# Tuning a nanobody against a Pontibacter DUF3221 protein

The target is a DUF3221 domain-containing protein from Pontibacter.

Target sequence: MRRYLYILPFAALLLVGCQTQDGFQIPNTQPDIKGNITNIKKTNSKKKEGVAVILVESVEGMQTNHAKATLRIDGKTHIENTEGATLRLEHLREGHLVEAWFDEQVMESFPVQAHATAIRVSH

Starting nanobody, numbered sequentially along the chain: QLQLVESGGGLVQAGGSLRLSCTASGSTESMGWFRQGPGKEREFVAYIIIILDVIYYADSVKGRFTISRDNAKNTLYLQMNSLKSEDTAVYYCAALEIIAYGARLVWGKGTRVTVSS

The two are predicted to dock like this:
Amino acid sequence: MRRYLYILPFAALLLVGCQTQDGFQIPNTQPDIKGNITNIKKTNSKKKEGVAVILVESVEGMQTNHAKATLRIDGKTHIENTEGATLRLEHLREGHLVEAWFDEQVMESFPVQAHATAIRVSH
Amino acid sequence: QLQLVESGGGLVQAGGSLRLSCTASGSTESMGWFRQGPGKEREFVAYIIIILDVIYYADSVKGRFTISRDNAKNTLYLQMNSLKSEDTAVYYCAALEIIAYGARLVWGKGTRVTVSS
């Protein structure tokens, strides 16, 4: 008795889930700023309630709505990498290339001052 | 709710000096000065980001104006020297208050500065 073993090519379903800390999803809108972190101060950055203030500066050739911004980052800020994996405040560093989305109300100074709702970090 | 109260405005001759104060009802991470001249849009003057220990000035006031803060009094100062007629404006204190659902821009009621020639 011969049994045929047929192998169906199942593509392994790799569930590439968008991991968010709180179910947040970054909007499909253009970021309010894209640029490098040129200054950062963190407090309690390894804790959920940690706070940071960052200075973000765009460079020539970047498509961005603001050239320079000072942003507050706190527990209400969603942070992720370009693959959609959630990052923590402790992962932000001077020199990182970021995209940021602001809360509706901003201080129209130069640099602009805002609270960030979301940050996407590129390496 | 955070409140901001400005004082120190008045009439001053060109080349003179004036010091503005802004007292906040609570702590804030950044405070700044804006101004609105006759028939003009409100414009940035200076601000301080306390946690970064960084100060920014508008180009039009660099070298003439100095911003400072007394953290114990929650008071922001603007020392204005070498005043010009184009500095005539209502000066507003501003802060970005972090609230439960984001951030709110808070303004004082303003203090009037008039520079006569």

Every structure and binding outcome here comes from computation rather than experiment.

## 1. Y56I and R104H

Are Y56I and R104H together harmful or helpful? Harmful, the prediction says, so the starting design remains the running best.

Binder Ile56 rests against target Pro111, as tyrosine does. Binder Arg104 only grazes target Gln105, and histidine finds no steady partner. Next door, binder Leu105 loses its backbone hydrogen bond to Gln105, which may contribute, though neither change is tested alone.

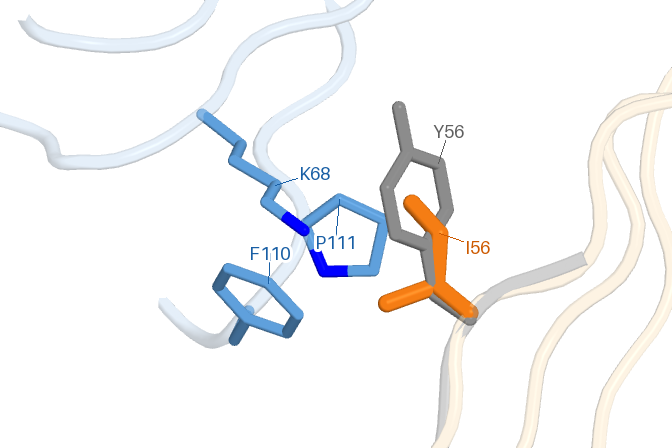
Y56I near target Lys68, Phe110 and Pro111, with the old side chain overlaid in gray, the new one in orange and target residues in blue. Each close-up shows one of several predicted models, with close polar atoms joined by dashes; the text goes by what most predictions agree on, which may be fewer bonds.

## 2. E29D

In which direction does E29D push predicted binding? Upward, and this variant becomes the running best.

Binder Glu29 lies against target Arg72 and forms a salt bridge with it. Aspartate, one carbon shorter, gives up the packing but keeps the bridge, while binder Leu96 gains contact with target Gln113. The shorter acid may hold the charge pair with less flexibility.

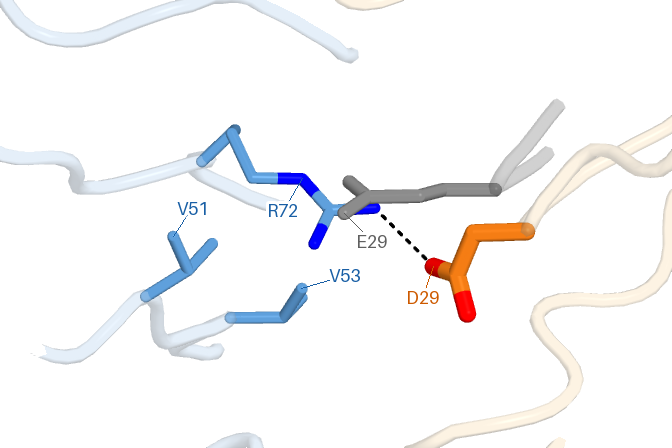
E29D beside target Val51, Val53 and Arg72.

## 3. L52F and L105I

Are L52F and L105I worth making? Probably, yes. A gain in binding is predicted, and both join Asp29 in the running best.

Binder Leu52 touches target Lys41 and Val53. Phenylalanine keeps these and adds Asn39, Ile40, Ile54 and Leu55, its flat ring spreading across the target's strands. Binder Ile105 retains leucine's contact with target Met107 but lets go of Val106. The ring's coverage is a plausible benefit, but the credit belongs to the pair.

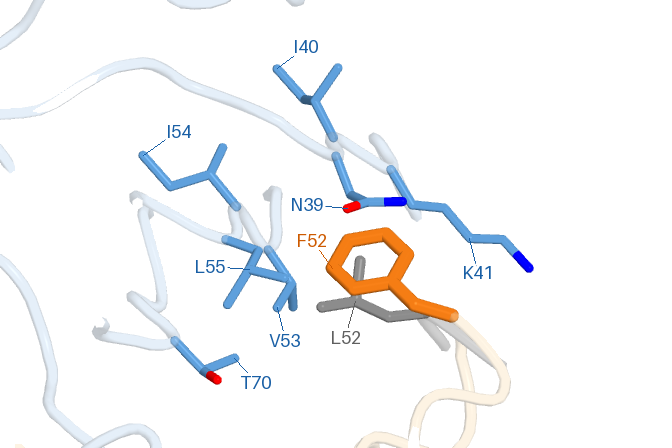
L52F among target Asn39, Ile40, Lys41, Val53, Ile54, Leu55 and Thr70.

## 4. S30Y and F52Y

Do S30Y and F52Y hurt or help? They hurt predicted binding badly, and neither is kept.

In the running best, binder Ser30 hydrogen-bonds to target Arg72 and Gln113, and binder Phe52 covers the strands around target Val53. The variant cannot be placed reliably on the target, so its contacts are unknown. Tyrosine could crowd serine's small site, or its hydroxyl could suit position 52 poorly.

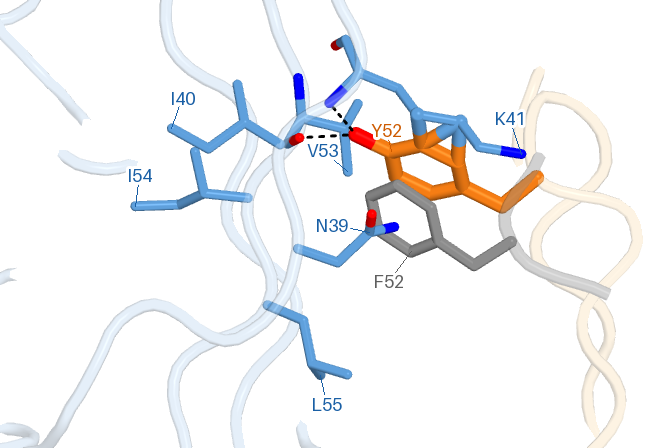
F52Y with target Asn39, Ile40, Lys41, Val53, Ile54 and Leu55.

## 5. D29E

Which way does D29E move predicted binding? Downward, so Asp29 stays.

Binder Glu29 still forms the salt bridge with target Arg72 but lacks aspartate's contact with Val53. Nearby packing shifts, and binder Ile51 loses target Lys41 and Val53. As in variant 2, the length of the acid appears to matter even when the charge is the same.

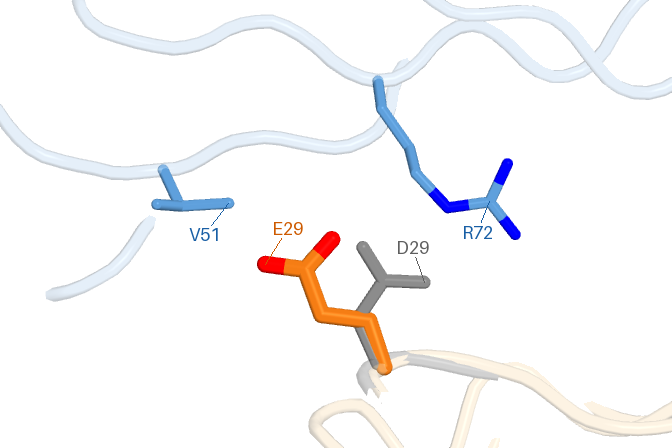
D29E near target Val51 and Arg72, with the old binder overlaid on the new pose.

## 6. D29E and F52L

Is it worth combining D29E with F52L? Probably not; binding is predicted to fall, and the running best stands.

Binder Glu29 pairs with and lies against target Arg72, while binder Leu52 reaches only Lys41 and Val53 of the target patch that phenylalanine covers. The smaller footprint looks unfavorable, but D29E already does harm alone, so leucine's share is uncertain.

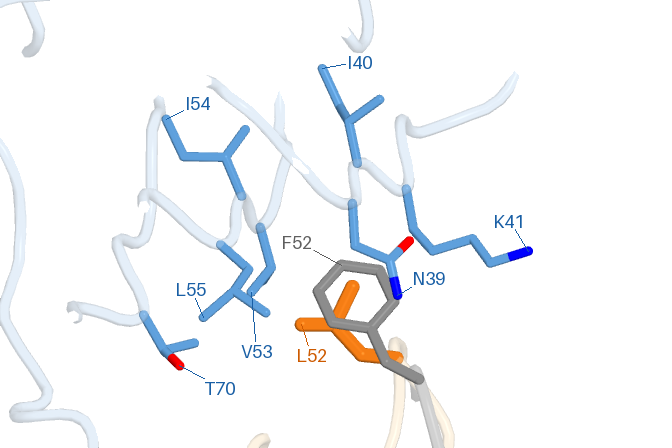
F52L among target Asn39, Ile40, Lys41, Val53, Ile54, Leu55 and Thr70.

## 7. G102H and A103L

Is the pairing of G102H and A103L harmful or helpful? Harmful, by prediction, and both are dropped.

Binder Gly102 and Ala103 only skim the target. His102 now hydrogen-bonds to target Asp103, and Leu103 leans on target Ala114 and His115. Elsewhere, binder Asp29 loses target Val53, binder Ile49 loses target Pro111, and binder Ser30 loses its hydrogen bond to target Arg72. New contacts at the edge evidently need not improve the whole.

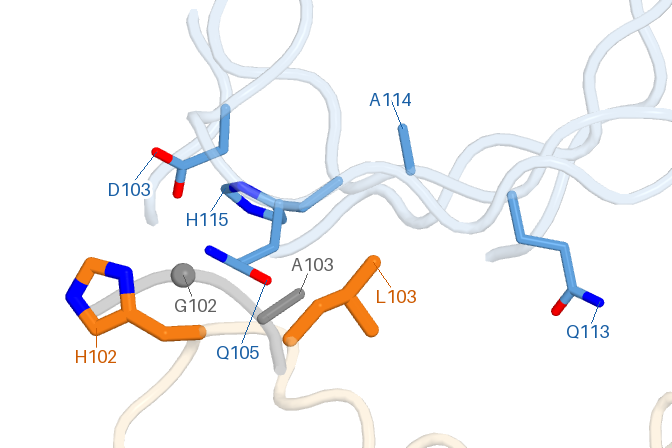
G102H and A103L near target Asp103, Gln105, Gln113, Ala114 and His115.

## 8. Y47A

In which direction does Y47A push binding? Downward in the prediction, so the running best keeps tyrosine.

Binder Tyr47 lies against Met107 and Ser109 in a target loop and Gln113 in the following strand. Alanine's methyl group hardly reaches them. Removing the ring probably leaves a gap, which new contacts elsewhere, such as binder Ile49 with target Gln113, fail to offset.

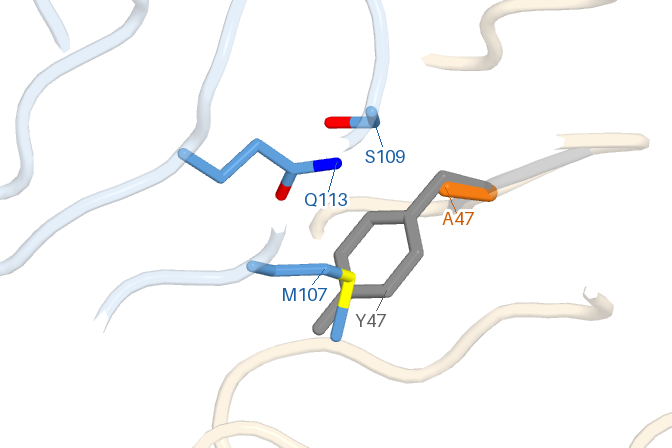
Y47A near target Met107, Ser109 and Gln113, with the old binder overlaid on the new pose.

## 9. R104S and I105T

Would R104S and I105T pay off? Probably not; a large fall in binding is predicted, and neither is kept.

Binder position 104 only brushes target Gln105 with either side chain. Binder Ile105 rests on target Met107, whereas the smaller, polar threonine scarcely meets it. Losing that hydrophobic contact is a reasonable explanation, although the removal of arginine's charge may also count.

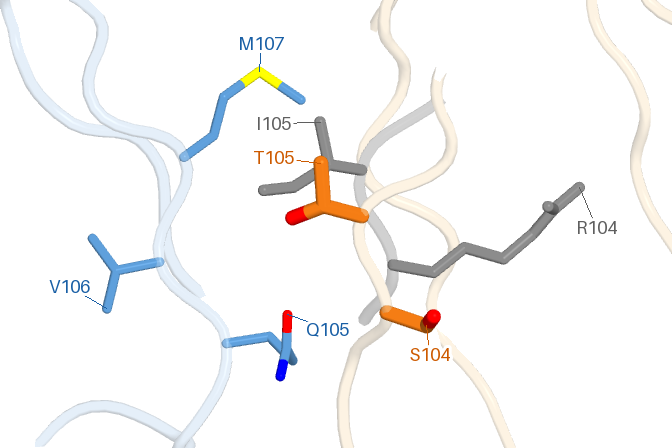
R104S and I105T beside target Gln105, Val106 and Met107.

## 10. A94K and I98H

Are A94K and I98H harmful or helpful? Very harmful, according to the prediction, and the running best is unchanged.

Binder Ala94 sits against target Met107, and binder Ile98 against target Arg72 and His115. No trustworthy bound arrangement emerges for the variant. A long, charged lysine may not fit where alanine does, and histidine may replace isoleucine's nonpolar surface poorly; either could be responsible.

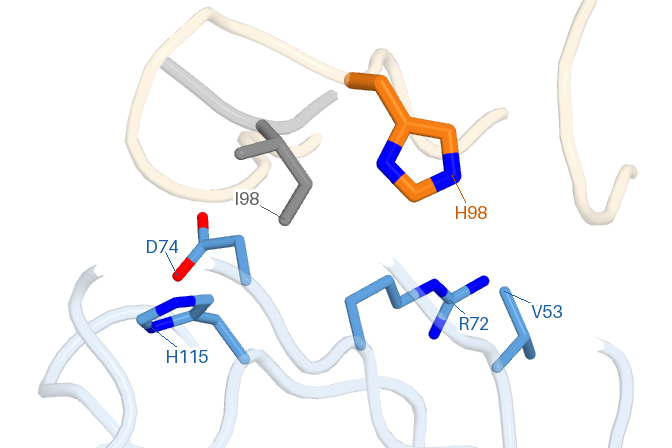
I98H near target Val53, Arg72, Asp74 and His115, with the variant overlaid on the earlier pose.

## 11. I49T and I51P

Where do I49T and I51P take predicted binding? Downward, so both isoleucines stay.

Binder Ile49 touches target Leu55, Thr70 and Pro111, while threonine meets Val53 instead. Binder Ile51 touches target Lys41 and Val53, while proline merely grazes Arg72. Both changes shed hydrophobic surface, and proline also restricts the backbone beside binder Phe52. These possible costs cannot be separated here.

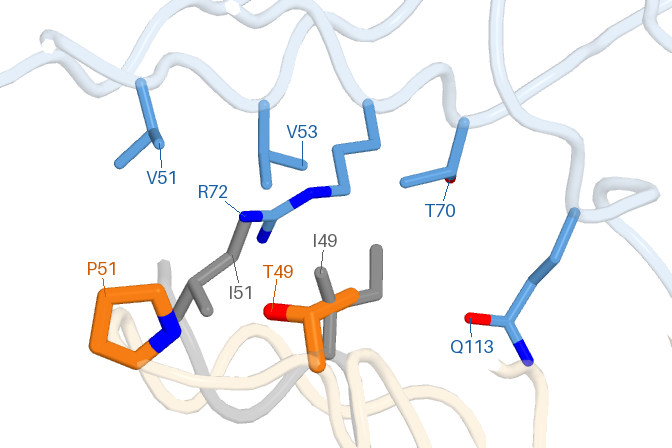
I49T and I51P near target Val51, Val53, Thr70, Arg72 and Gln113, with the old binder overlaid on the new pose.

## 12. F52D

Is F52D worth making? Probably not; predicted binding drops steeply, and Phe52 is retained.

Of the broad target patch under binder Phe52, aspartate touches only Lys41. An acid beside a lysine might seem attractive, but no salt bridge appears. The strands, including target Val53 and Leu55, seem to favor cover by a large nonpolar group.

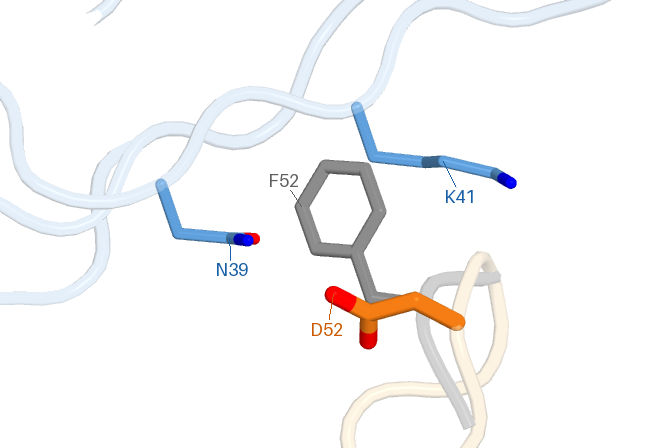
F52D near target Asn39 and Lys41, with the old binder overlaid on the new pose.

## 13. F52Y

Does F52Y alone hurt or help? It hurts predicted binding greatly and is not carried forward.

Binder Tyr52 keeps target Lys41 and Val53, adds target Ala52 and hydrogen-bonds to the backbone of target Val51. However, it leaves Asn39, Ile40, Ile54 and Leu55. Accommodating the hydroxyl may draw the ring off its patch. This change could thus account for the poor showing of variant 4, leaving the effect of S30Y unknown.

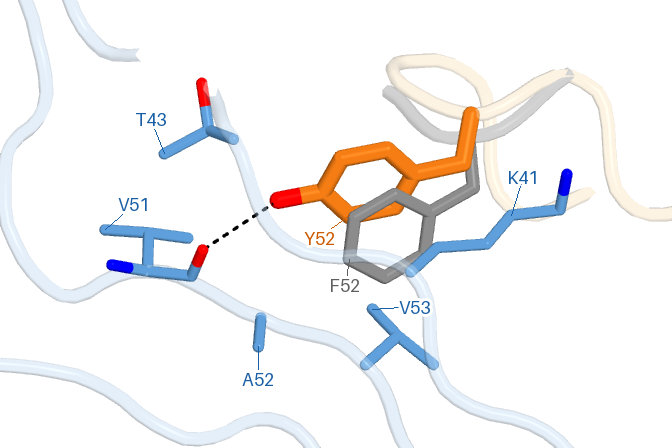
F52Y near target Lys41, Thr43, Val51, Ala52 and Val53, with the old binder overlaid on the new pose.

## 14. I49L

In which direction does I49L push predicted binding? Downward, and the running best keeps Ile49.

Binder Leu49 holds target Thr70 but misses Leu55 and Pro111, which isoleucine reaches. Binder Phe52 also loses target Leu55. Leucine and isoleucine are equal in size and similarly hydrophobic, so the position of the branch probably decides the fit.

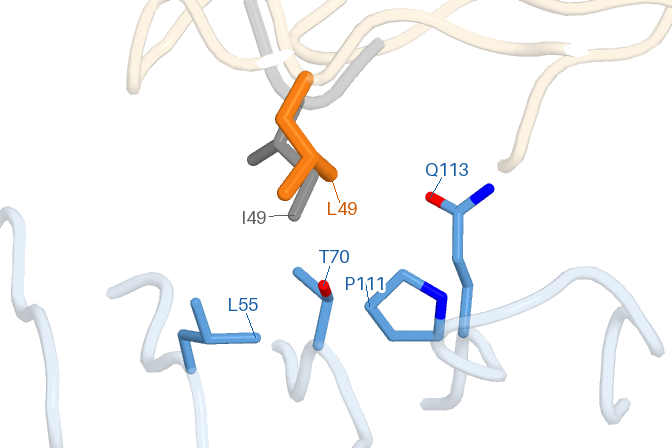
I49L among target Leu55, Thr70, Pro111 and Gln113.

## 15. L96I

Is L96I a worthwhile change? Probably not; binding is expected to fall sharply, so Leu96 stays.

Binder Leu96 nestles against target Arg72, Gln113 and Ala114. Isoleucine keeps Gln113 but trades the others for Met107, and binder Ser30 loses its hydrogen bond to Arg72. Branching closer to the backbone may disturb the arrangement around this arginine.

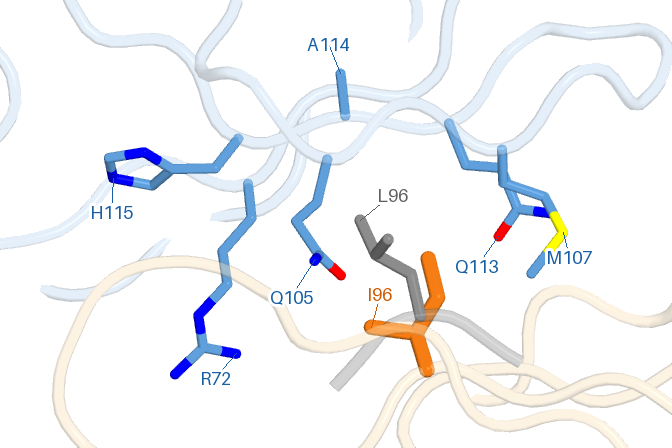
L96I among target Arg72, Gln105, Met107, Gln113, Ala114 and His115.

## 16. Y47S

Is Y47S harmful or helpful? Harmful, going by the prediction, and tyrosine remains.

Binder Ser47 forms a hydrogen bond to the backbone of target Phe110 but gives up the ring's packing against Met107, Ser109 and Gln113. Together with Y47A, this suggests that the site needs bulk, for which a new hydrogen bond is not enough compensation.

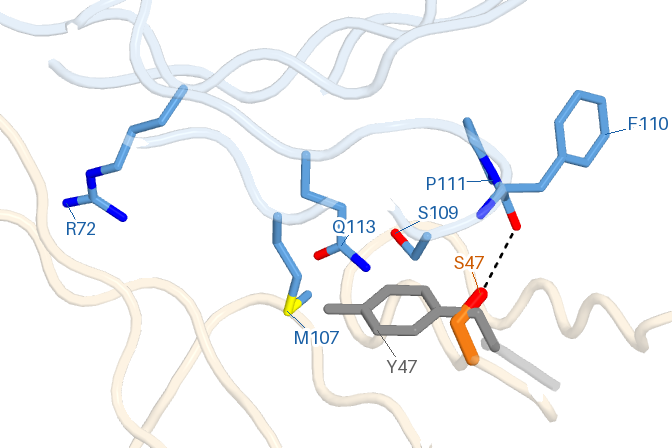
Y47S near target Arg72, Met107, Ser109, Phe110, Pro111 and Gln113.

## 17. G102N

Which way does G102N send predicted binding? Far downward, so glycine is kept.

Binder Gly102 skims target Asp103 and His115, and asparagine only brushes Asp103. Binder Asp29 loses target Val53 and binder Phe52 loses target Leu55, but the contacts do not explain so large a fall. Glycine may permit a backbone shape that other residues resist, which would also fit variant 7.

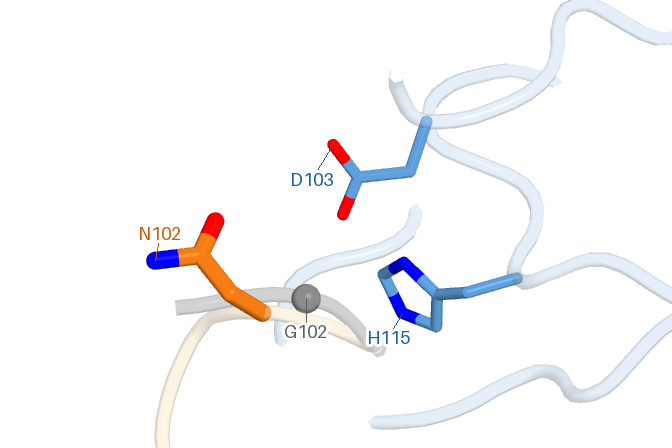
G102N beside target Asp103 and His115.

## What this target wants from a binder

The overall best is variant 3, which carries E29D, L52F and L105I. It is predicted to bind far better than the starting nanobody, and its interface is modelled with confidence.

Final sequence: QLQLVESGGGLVQAGGSLRLSCTASGSTDSMGWFRQGPGKEREFVAYIIIIFDVIYYADSVKGRFTISRDNAKNTLYLQMNSLKSEDTAVYYCAALEIIAYGARIVWGKGTRVTVSS

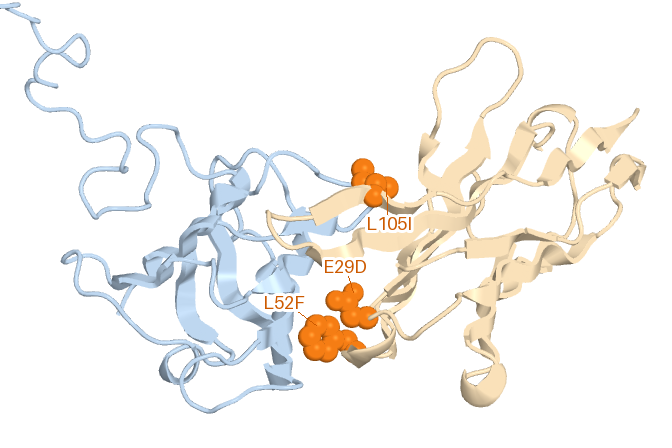
The final complex, with the target in pale blue, the binder in pale orange and the side chains from E29D, L52F and L105I as orange spheres.

On the target strands around Lys41, Val53 and Leu55, the predictions favor broad nonpolar cover. That means phenylalanine at binder position 52, supported by isoleucine at 49 and, less certainly, at 51.

Around target Arg72, they favor a short acid at binder position 29 and leucine at 96. Binder Ser30 adds hydrogen bonds and Ile98 adds packing, though neither is varied alone.

Along the target loop from Met107 to Pro111, they favor a bulky tyrosine at binder position 47. Binder Ala94, Ile105 and Tyr56 also meet this loop but are changed only in pairs, while the contacting Phe34 and Phe44 go untested.

The predictions argue against an acid or a ring hydroxyl at binder position 52, small side chains at 47, altered branching at 49 or 96, and replacing Gly102. Overall, they favor preserving closely fitted packing over trading it for new hydrogen bonds.